Biochemist: The target is a DNA repair protein RadC-like protein from Novosphingobium.

Its sequence is: MLSRDFPPLLADMMGPLAREVLLIAYLDTHGHALGHVFLGGEDANAVHGRYRPLIAPALRLGAAGFLLAHNHPSGDPRPSAADIRATHGLQALGRALELEFADHLVVGGRQVTSMRACGLLGGRIERRRRAA

The starting antibody Fv, numbered sequentially along each chain, is: VH: QVQLVQSGAEVKKPGASVKVSCKASGYIFTRRPIHWVRQAPGQGLEWMGWIRPVNGNTNYAQKVQGRVTMTADTSTSTAYMDLRSLRSDDTAVYYCARSLGFITMGVWGQGTTVTVSS VL: DIVMTQTPLSLSVTPGQPASISCKSSQSVLNWLGYILLYWYLQKPGQPPQLLIYEASKRASGVPDRFSGSGSGTDFTLKISRVEAEDVGIYYCMQSNQDPETFGQGTKVEIK

The two are predicted to dock like this:
């Protein structure tokens, strides 16, 4: 069950891992989980355009959106440039499919960084709103 | 272009049932829940429930629980709301609405007037 | 259930003048992801409701910029900077943070 306690649970679960793991949670309109997928290692790499298999369960579940989370084994919770590029790609794909990209959470050690909170979810909000 | 087109007006007697249809076009029907909302004459909007066409899962408002069945036919892209044991206070315009991302009711049908009178 | 309370219930406005509608929720409509699940709808005479504002402040596609939404927590406001004849109708706030989805009572806006 996803809640305000979810980011600390991610830190406990993913922070100690020796390799990168990617979690995708598929959300209803209230932000509750309809399902999830864990991907390890090479499958976590989003830079090569392998996003479509990650989105397919969202469509099968009738999800309103999805949330992404991954860990940095280094313990550094800061999103990398590659993380930002992958996030923008997934946000664009979600937008095209009318799926809300809720957030991308980066786990480093016991810390969790929200890319939404950092303003890293693509484009400036004001410009995107006016262009609509 | 997303459209929801509803069946025509109905006149029913108390105790009867009504089945309102909502035909969707312009998107992949199984991707989004369909919500049902009604509006009694001169009154506000009242949410009745939703259905997920992809798997048939439903959630009904407590007030209509036990009297309503919502279904979806994916082959015709049509959602249905079946309300049984009708009462005079079920007289209302019934709307279907489709979600859009986290927007639960982004696109609305034109409404179906249901009149329950003896 | 989250109760949505609108004020005023009726508003008579001279064309070109501003209008403001308040909506108060009995509980927070902020979900755990940080989304404010608060919406404004306009129902013009003889028409179904149409979405104006989502996430308290974001305009839906095609909605003129004279419509703006604001607020946080449990207190929300819809403003129309200059009311036009086509803005006549009943305005509803709605929350989707908790089942059941609930609407305010509606605010009827008419032209003097």
């Amino acid at each position: 069950m996803l809640s305000r306690d979810f980011p600390p649970l991610l830190a406990d679960m993913m922070g100690p891992l020796a390799r990168e793991v990617l979690l995708i949670a598929y959300l209803d309109t209230h932000g509750h989980a309809l399902g999830h997928v864990f991907l390890g290692g090479e499958d976590a790499n989003a830079v090569h355009g392998r996003y479509r298999p990650l989105i397919a369960p969202a469509l099968r579940l009738g999800a309103a959106g999805f949330l992404l989370a991954h860990n940095h084994p280094s313990g550094d919770p800061r999103p990398s440039a590659a993380d930002i590029r992958a996030t923008h790609g997934l946000q664009a794909l979600g937008r095209a499919l009318e799926l809300e990209f809720a957030d991308h959470l980066v786990v480093g050690g016991r810390q969790v960084t929200s890319m939404r909170a950092c303003g890293l979810l693509g484009g400036r909000i004001e410009r995107r709103r006016r262009a609509a | 272009q997303v459209q929801l087109v509803q069946s025509g007006a109905e006149v029913k007697k108390p105790g009867a049932s009504v089945k309102v249809s909502c035909k969707a076009s312009g998107y992949i029907f199984t991707r989004r829940p369909i919500h049902w909302v009604r509006q009694a004459p001169g009154q506000g909007l009242e949410w009745m429930g939703w259905i997920r066409p992809v798997n048939g899962n439903t959630n009904y408002a407590q007030k209509v629980q036990g009297r309503v069945t919502m279904t979806a036919d994916t082959s015709t892209s049509t959602a249905y709301m079946d309300l049984r044991s009708l009462r005079s206070d079920d007289t209302a315009v019934y709307y279907c609405a489709r979600s859009l991302g986290f927007i639960t009711m982004g696109v609305w049908g034109q409404g179906t007037t249901v009149t329950v009178s003896s | 259930d989250i109760v949505m309370t609108q004020t005023p219930l009726s508003l008579s406005v001279t064309p070109g003048q501003p209008a403001s509608i308040s909506c108060k929720s009995s509980q927070s409509v902020l979900n755990w992801l940080g989304y404010i699940l608060l919406y404004w709808y306009l129902q013009k005479p003889g028409q179904p409701p149409q979405l104006l504002i989502y996430e308290a402040s974001k305009r839906a596609s095609g909605v003129p910029d004279r419509f703006s939404g604001s607020g946080s927590g449990t207190d929300f406001t819809l403003k129309i900077s200059r009311v036009e004849a086509e803005d006549v109708g009943i305005y509803y706030c709605m929350q989707s943070n908790q089942d059941p989805e609930t609407f305010g009572q509606g605010t009827k806006v008419e032209i003097k």

Structural biologist: All the structures and binding effects here are predicted from modelled interfaces, not measured.

Biochemist: Does heavy-chain G101M/light-chain N31H strengthen binding?

Structural biologist: No, predicted binding gets weaker. Heavy-chain Gly101, in CDR-H3, grazes target Thr29, Ala64, Glu98 and Glu100, while light-chain Asn31, in CDR-L1, brushes target Arg4, His30 and Gly31. The mutant cannot be placed reliably, so its contacts are unknown and either change could be responsible.

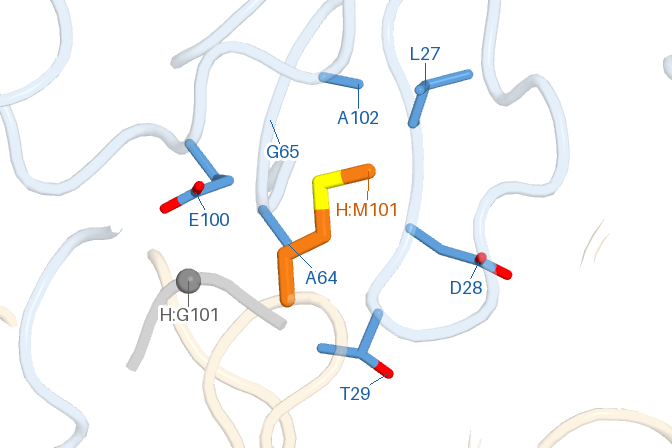
Heavy-chain G101M near target Thr29, Ala64 and Glu100, with the old side chain gray, the new one orange and target residues blue. Each close-up shows one of several predicted models, with close polar atoms joined by dashes; the text follows the consensus of the predictions, so the two can differ.

Biochemist: Would you label heavy-chain R52W/L100W a gain, a loss or neutral?

Structural biologist: A large predicted loss. Heavy-chain Arg52, in CDR-H2, rests against target Leu34 and hydrogen-bonds to the backbone of target Gly62, and heavy-chain Leu100 lies against target Glu98. No trustworthy pose emerges with the tryptophans. Their rigid rings may fit poorly, or the arginine's bond may be missed.

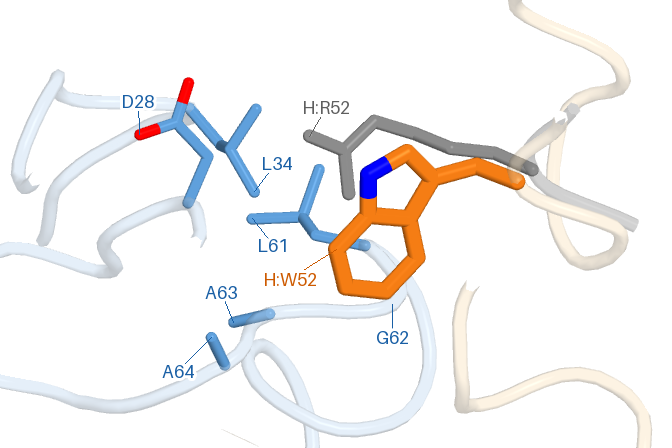
Heavy-chain R52W, laid onto the earlier design's pose, near target Leu34 and Gly62.

Biochemist: What's the likely effect of light-chain N31P/Y35F?

Structural biologist: Likely a large loss in binding. Light-chain Tyr35 hydrogen-bonds to target Glu100 and packs against it, Ala102 and Arg116. Phenylalanine lacks the hydroxyl for that bond, and proline at the lightly engaged position 31 could distort CDR-L1. Both are inferences, since the mutant's placement is uncertain.

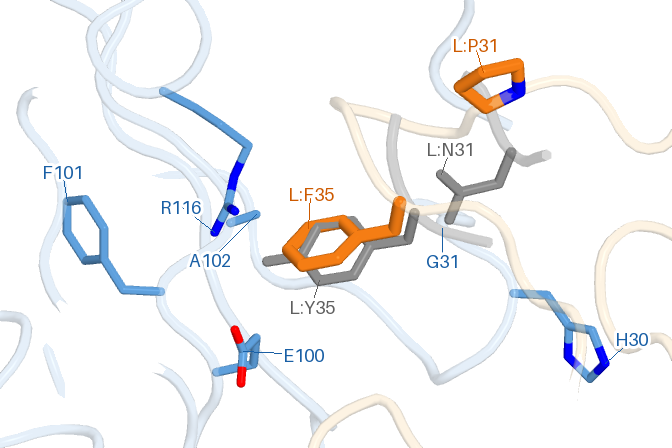
Light-chain N31P/Y35F with target His30, Gly31, Glu100, Ala102 and Arg116.

Biochemist: What do you expect of light-chain W32Y/L33Y/K58W relative to the running best?

Structural biologist: Likely much impaired, so the starting design stays. Light-chain Trp32 covers target Leu2, Ser3, Arg4 and Phe6 and hydrogen-bonds to the target's Gly31 backbone. Light-chain Leu33 meets target Ala102, while light-chain Lys58 has no consistent partner. The mutant finds no convincing pose, and I suspect the CDR-L1 changes because they replace contacting residues.

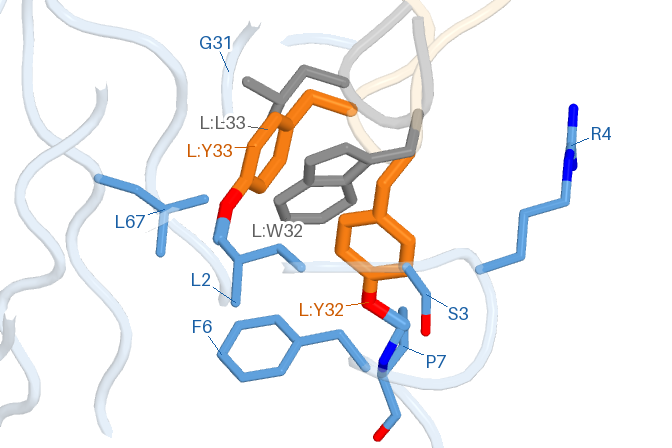
Light-chain W32Y/L33Y with target Leu2, Ser3, Arg4, Phe6 and Gly31.

Biochemist: Does light-chain L37R strengthen binding?

Structural biologist: Yes, predicted binding is far stronger, and this becomes the running best. Light-chain Leu37 only skims target Thr29 and His30, whereas arginine hydrogen-bonds to the Thr29 backbone. Heavy-chain Phe102 also gains contact with target Gly65, and light-chain Glu101 bonds to target His30. This lone change earns the credit, probably because a long hydrogen-bond donor can satisfy a backbone carbonyl that leucine cannot.

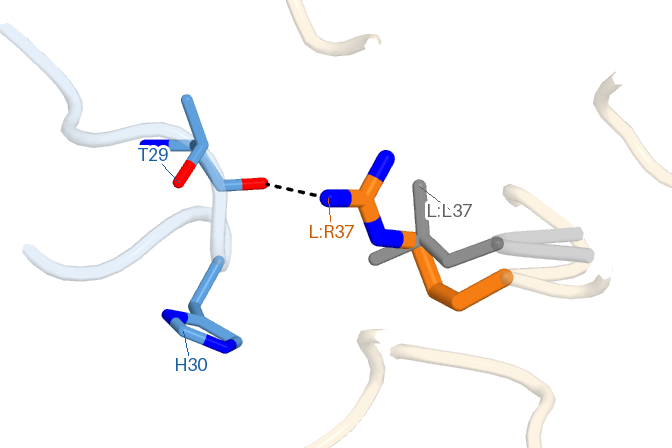
Light-chain L37R beside target Thr29 and His30.

Biochemist: Is light-chain W32N/L33I a gain, a loss or neutral?

Structural biologist: A large loss, as modelled. In the running best, light-chain Trp32 sits against target Leu2, Ser3, Phe6 and Leu67, while light-chain Leu33 touches target Ala102 and bonds through its backbone to target Arg116. The new contacts are unresolved, but small, polar asparagine seems ill suited to that largely hydrophobic patch. Isoleucine's branching may also matter.

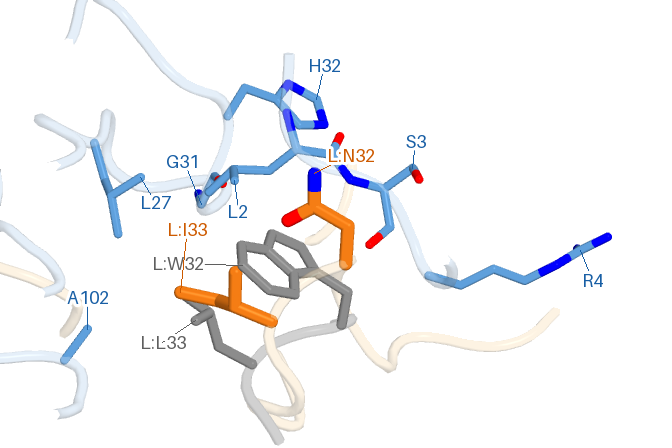
Light-chain W32N/L33I with target Leu2, Ser3, Gly31 and Ala102.

Biochemist: What's the likely effect of heavy-chain S99P/L100Y?

Structural biologist: Likely a gain in binding, and both changes carry forward. Heavy-chain Ser99 has no lasting contact, but proline settles against target Thr29. Tyrosine keeps leucine's contact with target Glu98 and extends to Glu126 and Arg128, although the light-chain Ser96 backbone loses its bond to target His30. Proline may steady CDR-H3 while the ring covers more surface, but their contributions cannot be separated.

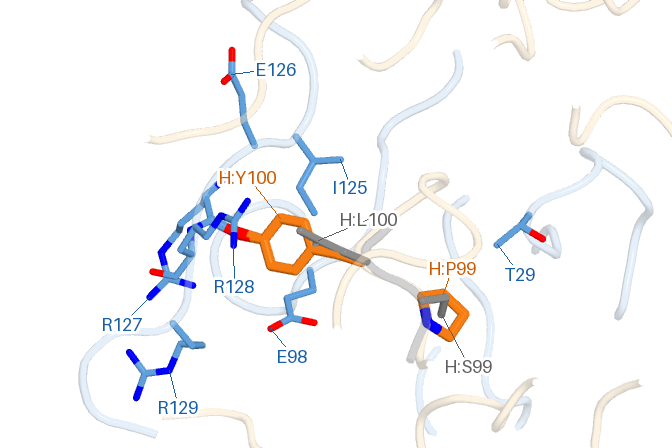
Heavy-chain S99P/L100Y with target Thr29, Glu98, Glu126 and Arg128.

Biochemist: How should heavy-chain R31H/Y100R compare with the running best?

Structural biologist: Likely comparable, so neither change is kept. Histidine in CDR-H1 leans on target Leu59, as arginine does. Heavy-chain Arg100 gives up the tyrosine's packing and only grazes target Glu98. The contacts don't explain why that has no evident cost.

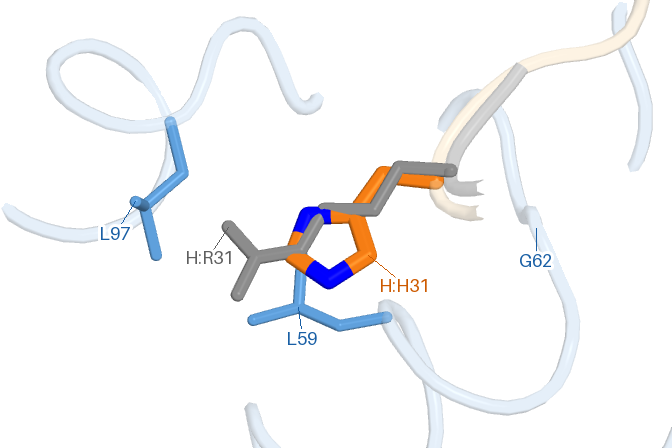
Heavy-chain R31H near target Leu59, Gly62 and Leu97.

Biochemist: Does heavy-chain Y100H/G101I with light-chain A60D strengthen binding?

Structural biologist: No, computed binding gets far weaker. Heavy-chain His100 trades the tyrosine's packing for a hydrogen bond to target Arg127. Light-chain Asp60 forms a salt bridge with that same arginine, where alanine only brushes target Arg128. Heavy-chain Ile101 meets target Glu100 but lacks glycine's backbone bond to target Glu98.

The pose also shifts. Heavy-chain Ile28 and Arg31 gain contacts with target Glu98 and Leu97, but heavy-chain Arg32 and Arg52 lose their bonds to the target's Leu97 and Gly62 backbones, and heavy-chain Arg98 loses its salt bridge to target Glu98. The new contacts apparently cannot repay those losses.

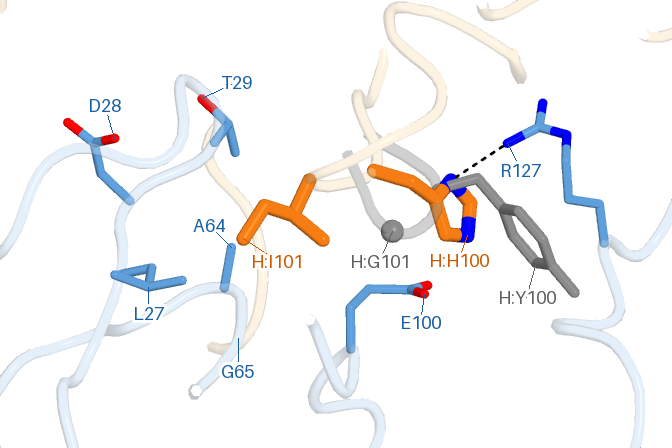
Heavy-chain Y100H/G101I, with the old binder laid onto the new pose, near target Thr29, Glu100 and Arg127.

Biochemist: Gain, loss or neutral for light-chain W32Y/L33H/E55L?

Structural biologist: A large predicted loss. Light-chain Glu55 sits near target Glu100, so leucine might relieve charge repulsion. But the mutant also replaces light-chain Trp32, against target Leu2, Ser3 and Phe6, and light-chain Leu33, against target Ala102. It has no dependable pose, and the value of E55L alone remains unknown.

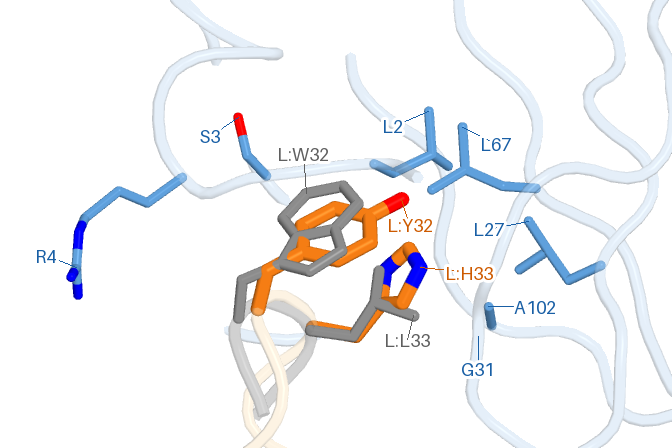
Light-chain W32Y/L33H with target Leu2, Ser3, Leu67 and Ala102.

Biochemist: What's the likely effect of heavy-chain F102I/light-chain E101M?

Structural biologist: Likely a large loss in binding. Heavy-chain Phe102 nestles among target Leu27, Thr29, Ala64, Gly65, Glu100 and Ala102, and light-chain Glu101, in CDR-L3, hydrogen-bonds to target His30. The mutant's arrangement is unclear, but isoleucine probably cannot fill the ring's space, and methionine lacks the carboxylate for that bond.

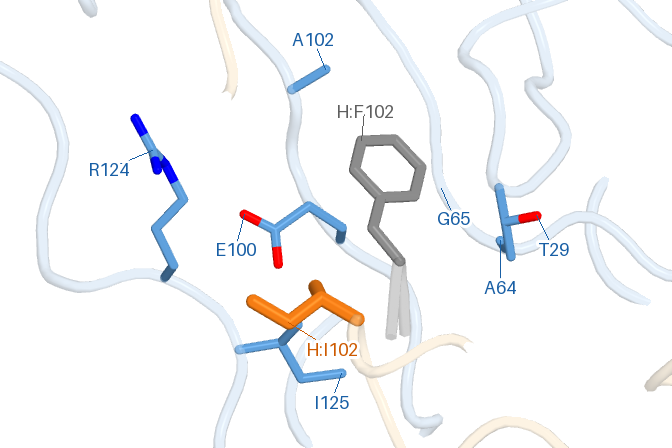
Heavy-chain F102I, laid onto the earlier design's pose, near target Thr29, Ala64, Gly65 and Ala102.

Biochemist: What is expected of heavy-chain Y100R/G101R with light-chain N97L, relative to the running best?

Structural biologist: Likely improved, and all three changes are kept. Heavy-chain Arg100 exchanges tyrosine's packing for a salt bridge with target Glu98. Heavy-chain Arg101, in place of glycine's backbone bond, lies along target Glu98, Leu99 and Glu100 and forms a salt bridge with Glu100. Light-chain Leu97 only skims target His30, like the asparagine it replaces. Light-chain Asn31 also gains a bond to the target's His30 backbone, and light-chain Trp32 reaches target Leu67 again. Charge pairing with this acidic stretch is a plausible cause, though Y100R brings no gain when paired with R31H.

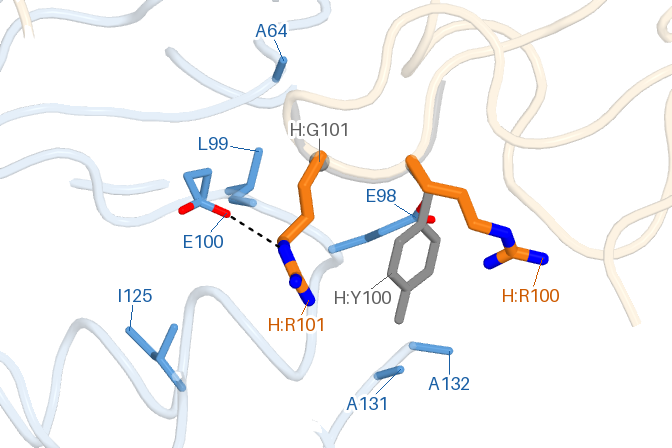
Heavy-chain Y100R/G101R with target Glu98, Leu99 and Glu100.

Biochemist: Does heavy-chain V54Y/light-chain W32F strengthen binding?

Structural biologist: No, predicted binding weakens. Heavy-chain Tyr54 packs against target Arg60 and Leu61, which valine hardly reaches, and bonds to the Leu61 backbone. However, light-chain Phe32 contacts only target Ser3 and Gly31, losing tryptophan's broad coverage and its hydrogen bond. Heavy-chain Arg32 loses its packing on target Glu98, heavy-chain Arg100 loses its salt bridge, and light-chain Leu33 leaves target Ala102. The smaller ring probably costs more than the tyrosine adds.

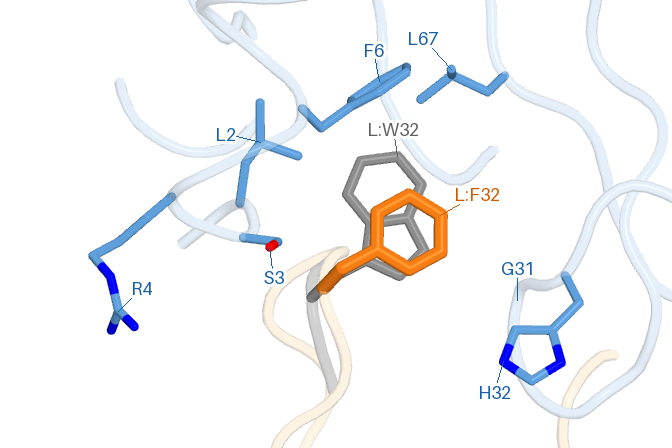
Light-chain W32F with target Leu2, Ser3, Phe6, Gly31 and Leu67.

Biochemist: How would you label heavy-chain V54L/R100T with light-chain E101T?

Structural biologist: A large predicted loss. Heavy-chain Val54 has little contact to lose, but heavy-chain Arg100 pairs with target Glu98, and light-chain Glu101 bonds to target His30. Short, uncharged threonines probably reproduce neither interaction, though there is no reliable pose to confirm that.

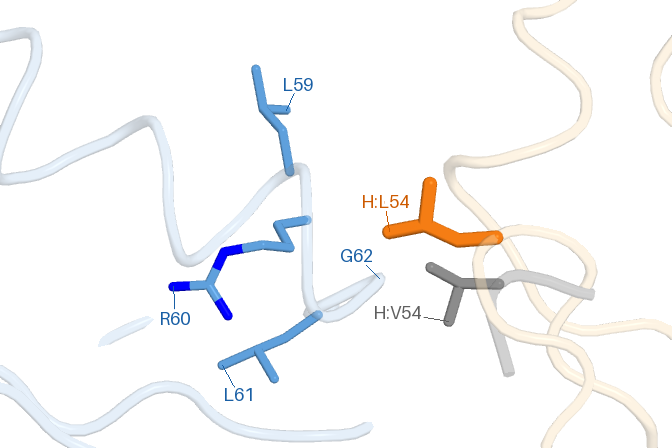
Heavy-chain V54L near target Arg60 and Leu61.

Biochemist: Which design ranks best overall?

Structural biologist: The one with heavy-chain S99P/L100R/G101R and light-chain L37R/N97L. It is predicted to bind far better than the start, with a confidently modelled interface.

Its sequence is: VH: QVQLVQSGAEVKKPGASVKVSCKASGYIFTRRPIHWVRQAPGQGLEWMGWIRPVNGNTNYAQKVQGRVTMTADTSTSTAYMDLRSLRSDDTAVYYCARPRRFITMGVWGQGTTVTVSS VL: DIVMTQTPLSLSVTPGQPASISCKSSQSVLNWLGYIRLYWYLQKPGQPPQLLIYEASKRASGVPDRFSGSGSGTDFTLKISRVEAEDVGIYYCMQSLQDPETFGQGTKVEIK

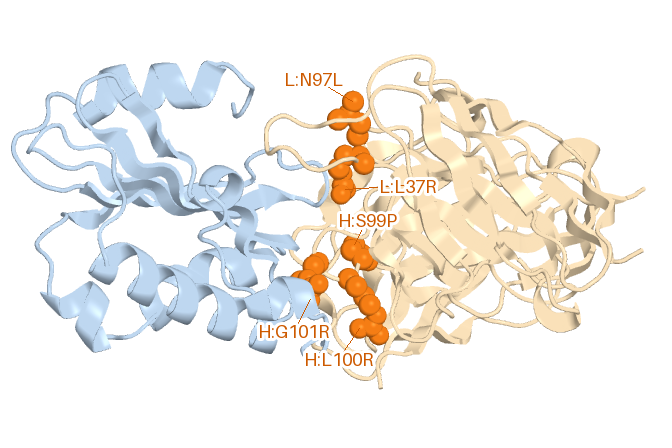
The whole final complex, with the target pale blue, the binder pale orange and side chains that differ from the start as orange spheres.

Biochemist: What does this target want from a binder?

Structural biologist: The predictions favor arginine at light-chain 37, bonding to the target's Thr29 backbone, the only change assessed alone. They also favor arginines at heavy-chain 98, 100 and 101 facing target Glu98 and Glu100, and at heavy-chain 32 and 52 to hold target backbone. Heavy-chain Pro99 and Phe102 supply packing around target Thr29. On the light chain, they favor Trp32 across the target's N-terminal patch, Leu33 against target Ala102, Tyr35 bonding to target Glu100, and Glu101 bonding to target His30.

They argue against replacing those aromatics, removing those polar partners, or adding contacts at the price of the pose. Every mutant that replaces light-chain Trp32 fares worse, even with another ring, although each also carries other changes.